# Shaping a nanobody against a LexA-type DNA-binding domain protein

The target is a LexA repressor DNA-binding domain-containing protein from Streptomyces, or possibly one domain of it. The nanobody's site spans two helical stretches, the loop between them and a nearby strand.

Target sequence: MGGRAVMLIPHRTPDVEETMLPPDYQRIVAAVRQAARPVMARQVGEMLGVDVSVRAKLEPLRGRLVNRGWLRKLPDGRFTTRL

Starting nanobody: QVQLVESGGGLVQAGGSLRLSCAASGSISENNVMGWYRQAPGKQRELVATILRAGLPTYADSVKGRFTISRDNAKNTVYLQMNSLKPEDTAVYYCRHLDFESDDSKTYWGQGTQVTVSS

Predicted complex (target, then binder):
């Protein structure tokens, strides 16, 4: 399991549905979308019910989602799906 | 304030099934996640499953393929279908309601329902 295939998730475009994301990415996007306000990284973990060690593994996935346009990271470190 | 009432626990033979229910009442915000946790004697409370308002679930590895979480948003009720039960599933099962309406998340717990799986 050498380097991660982080470049495999699609950029967000009109023809790409959220359901095309791998399951772990789908859960993160869905959690952020459900929140009525932008959420901190720890709140994403709380919503998914994961312990602190698993929460750290979510960080690279959130970063990829931001880079590919599925999430926006605000200056205060909170995440939102709203553009 | 959110009140949670669990039901559906009991004694069952290994390999059997149970269905738990948890009804939430009170000041229920749209910004919530519901789930189930369990605590066996002498152990810490552990995650069993969570479910987002849109129905997307997360499961602990120990229950994947055997347990199914679902929710009815109109009734503010979450369910846990437990199949292929094992003695190690014996625990008090607690319903959790996580409210994100404010920046400080609030967690509410039910009183718990006992599940006992005999071999």
């Amino acid at each position: 399991m050498g380097g991660r295939a982080v470049m495999l998730i699609p950029h967000r475009t009109p023809d790409v549905e959220e359901t095309m994301l791998p399951p772990d990415y789908q859960r993160i996007v869905a959690a952020v979308r459900q929140a009525a306000r932008p959420v901190m990284a720890r709140q994403v973990g709380e919503m998914l019910g994961v312990d602190v060690s698993v929460r750290a593994k979510l960080e690279p996935l959130r970063g990829r989602l931001v880079n590919r346009g599925w999430l926006r990271k605000l200056p205060d470190g909170r995440f939102t799906t709203r553009l | 304030q959110v009140q949670l009432v669990e039901s559906g626990g009991g004694l069952v033979q290994a390999g059997g099934s149970l269905r738990l229910s948890c009804a939430a009442s009170g000041s229920i915000s749209e910004n919530n996640v519901m789930g189930w946790y369990r605590q066996a004697p002498g152990k810490q409370r552990e995650l069993v499953a969570t479910i987002l308002r849109a129905g997307l679930p997360t499961y602990a590895d120990s229950v994947k393929g055997r347990f199914t979480i679902s929710r009815d948003n109109a009734k503010n009720t979450v369910y846990l279908q437990m199949n292929s039960l094992k003695p190690e599933d014996t625990a008090v099962y607690y319903c959790r309601h996580l409210d994100f309406e404010s920046d400080d998340s609030k967690t509410y717990w039910g009183q718990g329902t006992q599940v006992t799986v005999s071999s």

All structures and binding outcomes here are computed predictions, and none comes from an experiment. Numbering runs sequentially along each chain, without an antibody scheme, and every mutation is in the binder.

## CDR2, CDR3 and the target's helices

How does the starting design respond to P57F in CDR2 with F100L and S105T in CDR3?

It falls behind in the prediction. Originally, P57's backbone hydrogen-bonds to target R27, F100 rests on target M47, and S105 hydrogen-bonds to target Q43 and E46. The mutant cannot be placed reliably, so the cause stays open.

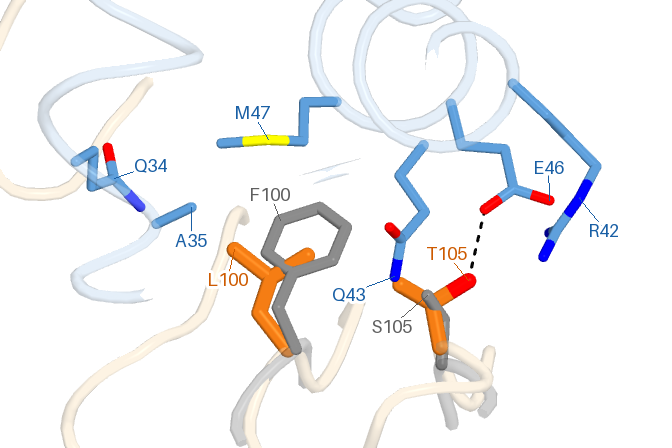
F100L and S105T, with old side chains gray, new ones orange and target residues, including Q43, E46 and M47, blue. Throughout, dashed lines are the polar contacts of just the one model drawn; a bond that most other predictions lack is treated as absent in the text.

What do L52M, P57A and T58F, all in CDR2, do to the starting design?

They are predicted to boost binding, and all three are carried forward. T58 only grazes target R27 and L48, whereas F58 lies against both, plausibly because a ring covers more nonpolar surface. M52 keeps leucine's contacts with target A31 and Q34 but not A30, and A57 gives up the bond to target R27. No single mutation can take the credit.

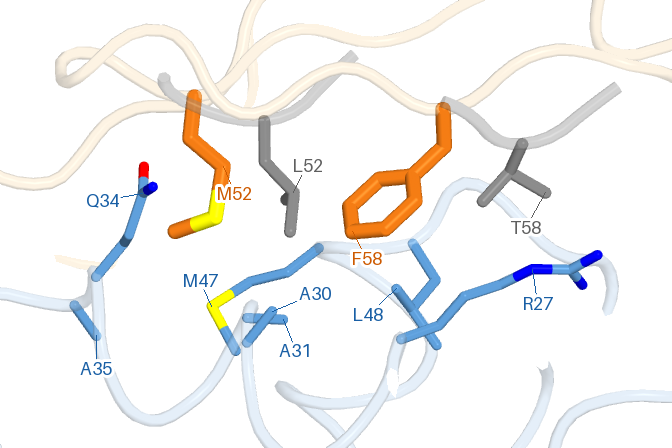
L52M and T58F beside target R27, A31, Q34 and L48.

## The target's connecting loop and its flanks

How does the best design so far fare with N31T in CDR1, plus F100D and S105L?

It underperforms badly in silico, with no dependable pose. N31 sits against target A36 and R37, while F100 covers target A35, V39 and M47. Aspartate probably suits that nonpolar patch poorly, and leucine cannot make S105's side-chain hydrogen bonds.

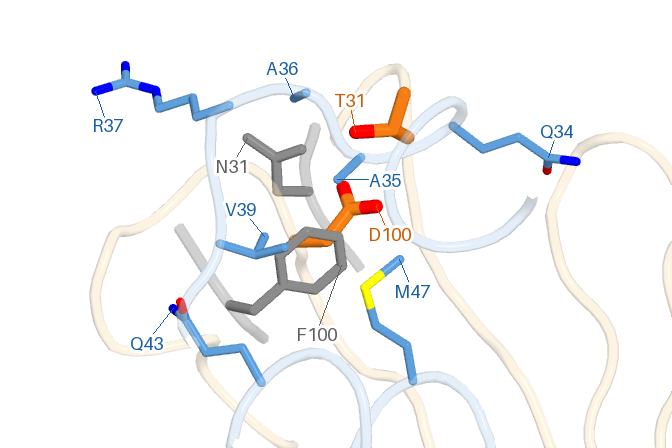
F100D and N31T near target A35, A36, R37, V39 and M47.

What follows from pairing L56Y with D103S?

The pair is predicted to diminish binding. Y56 contacts target R27 and A30, giving up leucine's hold on target Q34. S103 keeps a backbone bond to target R42 but loses aspartate's salt bridge to R37 and its contacts with M40 and Q43.

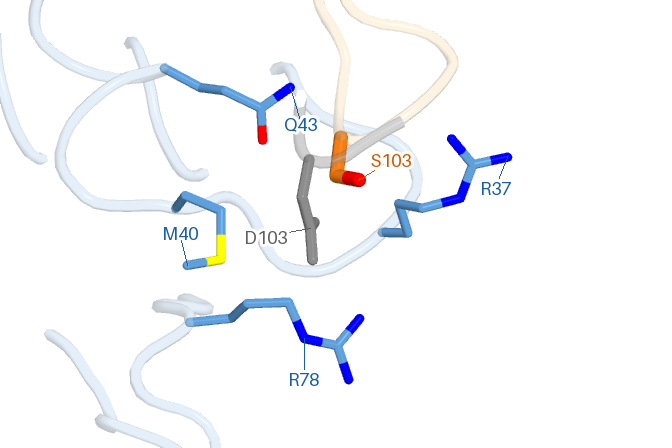
D103S among target R37, M40, Q43 and R78.

Where do A54F, S102T and S105I leave the design?

It comes out far behind the best design so far and has no trustworthy predicted pose. Phenylalanine may be too bulky where A54 meets target Q34, and isoleucine lacks the hydroxyl that S105 offers target Q43 and E46. The fate of S102's backbone bond to target Q43 is unknown.

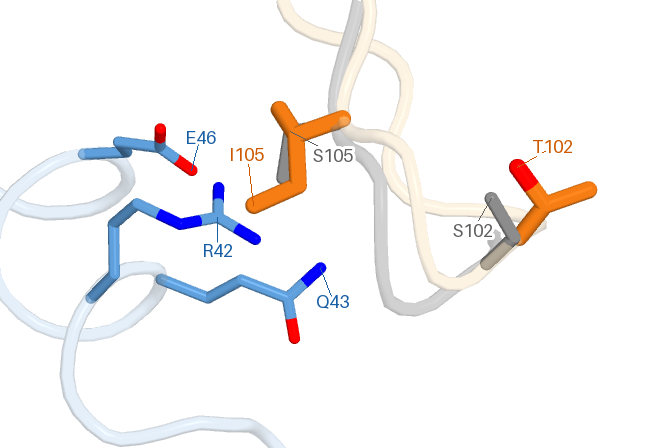
S105I and S102T, overlaid on the earlier design's pose, near target R42, Q43 and E46.

What if D103S is combined with E30L in CDR1?

This combination is predicted to be deleterious. L30 does not keep glutamate's contact with target A36, S103 again retains only the bond to target R42, and binder F100 loses its backbone bond to target R37. Both designs with D103S trail, which suggests that the aspartate matters.

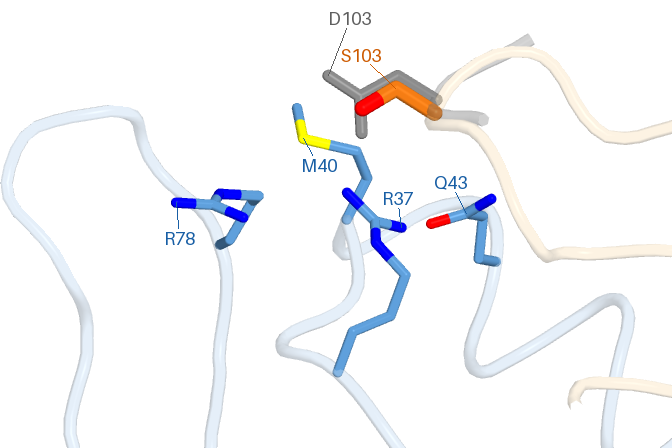
D103S with target R37, M40, Q43 and R78 around it.

How does N31Y perform alongside the reversions M52L and A57P?

The design underperforms in silico. Y31 lies on target A35 and A36, without asparagine's hydrogen bond or its contact with target R37. L52 trades target A31 for A30, and P57 merely brushes target R27. Backbone bonds from binder N32 and R53 to target Q34 return, but apparently do not offset the losses.

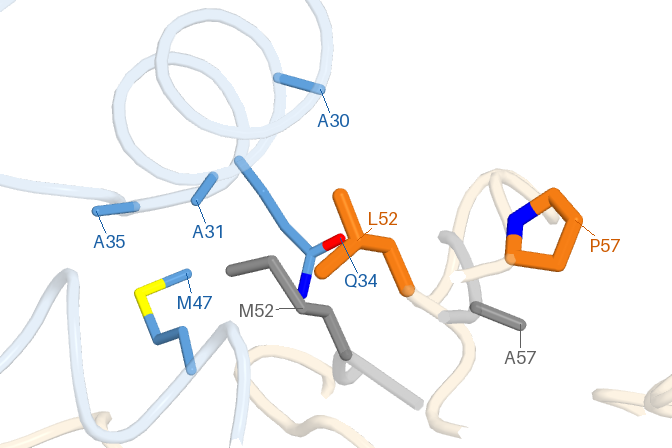
M52L and A57P with target A30, A31, Q34 and M47.

What is the effect of T50P and G55R in CDR2 with S102T and D103P in CDR3?

Together they are predicted to destabilize the complex. Binder positions 50 and 55 make little contact before or after, and T102 preserves the backbone bond to target Q43. P103 loses the salt bridge to target R37, though binder E101 forms one instead. The prolines may also strain the backbone.

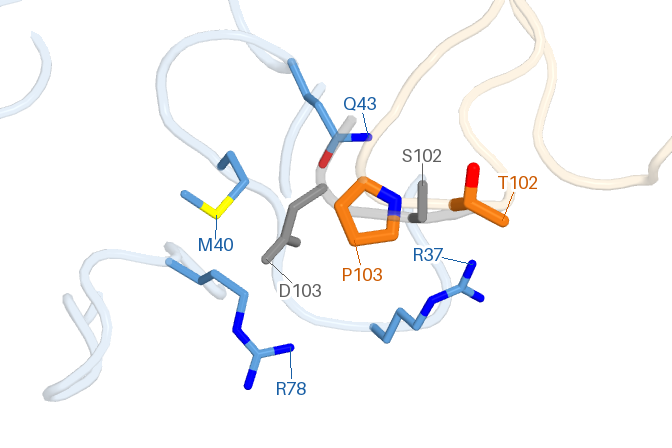
D103P and S102T beside target R37, M40 and Q43.

How do N31D, F100I and S105D compare with the best design so far?

They come out behind in the prediction. D31 holds target A36 but lets go of R37, and I100 reaches only target M47, leaving much of phenylalanine's patch uncovered. D105 gains a salt bridge to target R42 but sits near target E46, so charge repulsion probably replaces a hydrogen bond.

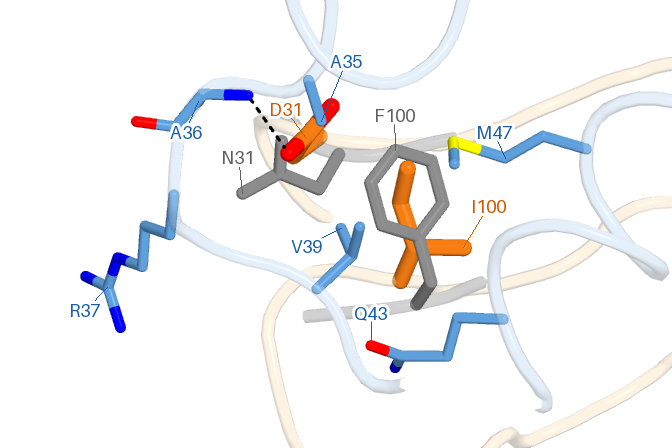
F100I and N31D near target A36, R37, V39 and M47.

What happens with N31M and V33D in CDR1, plus A54T?

Binding is predicted to diminish sharply. M31 has no lasting contact with the target's loop, and D33 puts a charge against nonpolar target M47, a likely mismatch. T54 adds a hydrogen bond to target Q34, but binder R96 and Y37 lose theirs to the backbone of target E46 and G49, respectively.

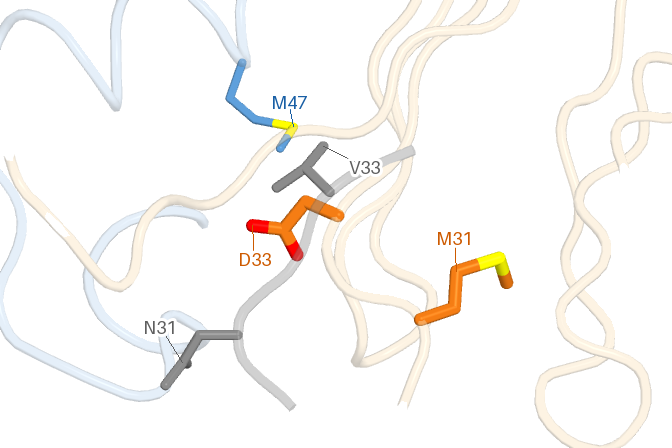
N31M and V33D with target M47, the old binder superimposed on the new pose.

What does the prediction make of E30D, L56F, F100M and D103T?

This design underperforms in silico. D30 leaves target A36, and F56 loses both the contact with target A30 and the backbone bond to Q34. M100 touches target V39, Q43 and M47 but not A35. Neither M100 nor T103 keeps its predecessor's bond to target R37, suggesting a looser grip on the loop.

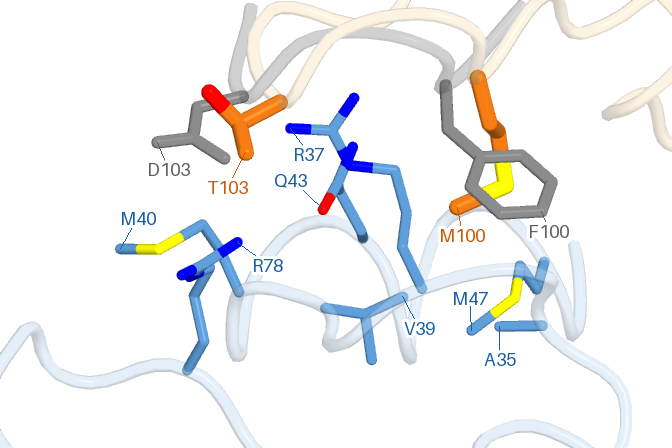
D103T and F100M among target R37, V39, M40 and M47.

## CDR3 and the surface around target Q43

How does a design carrying N31L, S102P and S105Q fare?

The set is predicted to be strongly deleterious, and no reliable pose emerges. Each replaced residue makes a hydrogen bond: N31 to target A36, and both serines to target Q43. Leucine has no polar side chain, proline has no backbone NH, and glutamine may be too long.

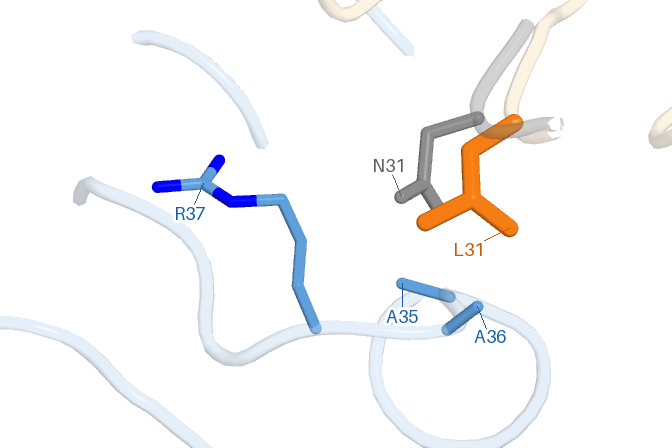
N31L, placed on the earlier design's pose, beside target A35, A36 and R37.

What comes of changing CDR3 with R96G, F100I, E101N and S102I?

The design lands far behind in the prediction. The original residues hydrogen-bond to target E46, R37 and Q43, always through a backbone group on one side or the other. Losing the arginine and the ring may unsettle CDR3, but the mutant's placement is too uncertain to tell.

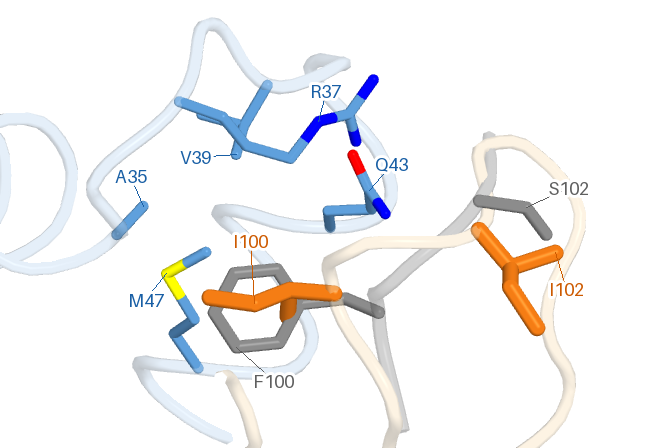
F100I and S102I near target R37, V39, Q43 and M47.

Do the conservative mutations S102N and D103E change the outcome?

They are predicted to destabilize the complex. The backbone bonds to target R42 and Q43 survive, but the longer E103 pairs with target R78 instead of R37. Binder E101 picks up target R37 while binder N31 and F100 lose it, so side-chain length may matter as well as charge.

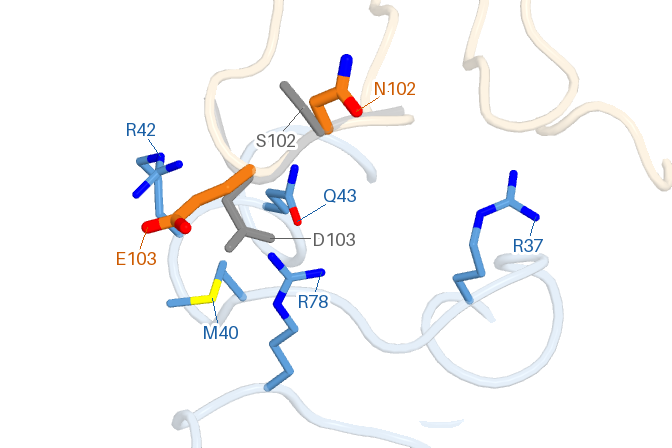
D103E and S102N with target R37, R42, Q43 and R78.

How do E30W, F58D, D103Y and S105T work out together?

They underperform by a wide margin in silico, leaving no credible pose. F58D removes the ring lying on target R27 and L48, and D103Y removes the charge paired with target R37. Either could contribute, as could extra bulk at binder positions 30 and 105.

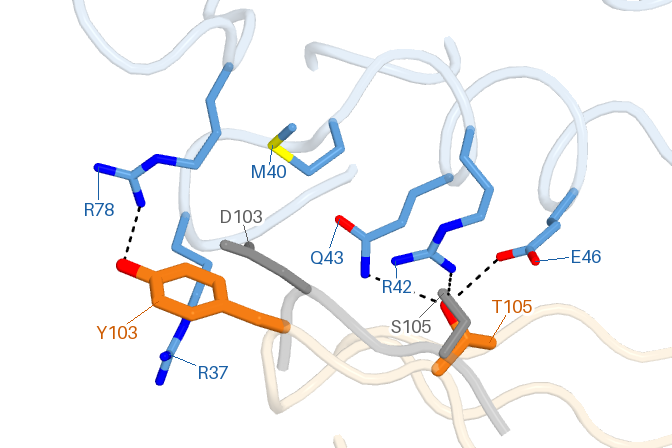
D103Y and S105T among target R37, R42, Q43 and E46.

What results from F100Y together with S102T?

The pair is predicted to stabilize the complex and joins the best design so far. Y100 keeps phenylalanine's contacts, leans on target R37 and adds a hydrogen bond to the backbone of target A35. T102 bonds to target Q43 as serine does, while binder E30 and N31 leave target A36. The tyrosine hydroxyl is a plausible cause, though it is never tested alone.

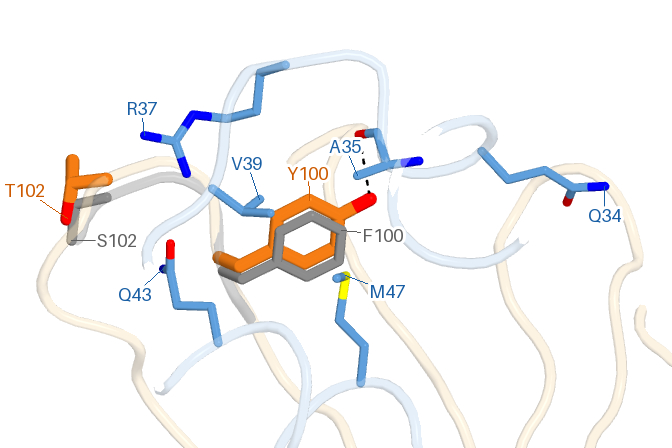
F100Y and S102T beside target A35, R37, V39, Q43 and M47.

## The edges of the interface

How do G55A and D104S affect the best design so far?

They are predicted to be neutral and are not kept. G55 scarcely reaches target Q34, and A55 has no stable contact. Binder residue 104 only skims target R42 in either form. Binder F58 gains a contact with target A31, without evident benefit.

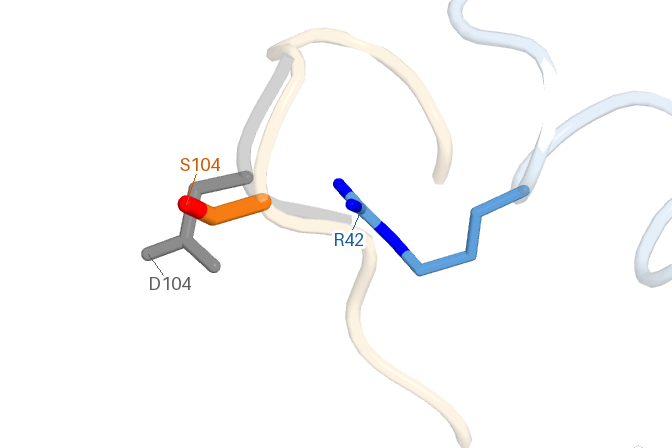
D104S next to target R42.

What about N31Y, V33A, A54G and E101R, spread over all three CDRs?

This design comes out ahead in the prediction, and all four mutations are kept. Y31 rests on target A36 as well as R37. G54 and R101 turn glancing contacts into backbone bonds with target Q34 and R37, respectively. A33 gives up target M47, which binder M52 now touches. N31Y also appears in a design that trails, so its value may depend on its neighbours.

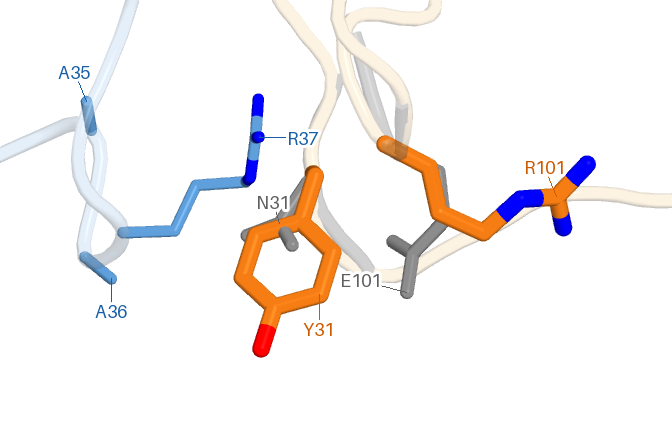
N31Y and E101R near target A35, A36 and R37.

## The whole interface

The best design overall carries N31Y, V33A, L52M, A54G, P57A, T58F, F100Y, E101R and S102T. It far outperforms the starting design in silico, and its interface is modelled with confidence.

Final nanobody: QVQLVESGGGLVQAGGSLRLSCAASGSISEYNAMGWYRQAPGKQRELVATIMRGGLAFYADSVKGRFTISRDNAKNTVYLQMNSLKPEDTAVYYCRHLDYRTDDSKTYWGQGTQVTVSS

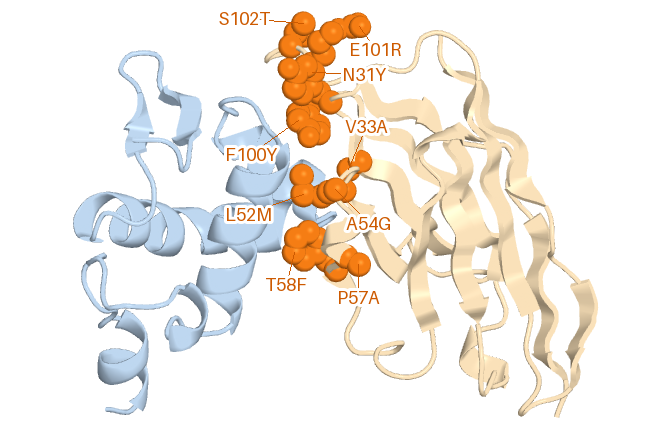
The final complex, with the target pale blue, the binder pale orange and side chains that differ from the start as orange spheres.

Because the mutations come in groups, preferences at single positions are inferences. In CDR3, the predictions favor an aromatic residue at 100, with tyrosine covering target A35, V39 and M47 and bonding to the loop's backbone. They favor aspartate at 103 for target R37, and serine at 105 for target Q43 and E46, since every design replacing either falls behind. Binder R96 and L98 hold target E46, while serine or threonine at 102 supports a backbone bond to target Q43.

In CDR2, the predictions favor nonpolar M52, L56 and F58 along the target helix from R27 to A35, with a small residue at 54. Binder Y31 covers the target's loop, and framework Y37 and L47 meet target G49.

They disfavor designs that put aspartate against nonpolar surface at binder positions 33, 58 or 100, remove the ring at 100, enlarge residue 105, or break the pairing of binder D103 with target R37.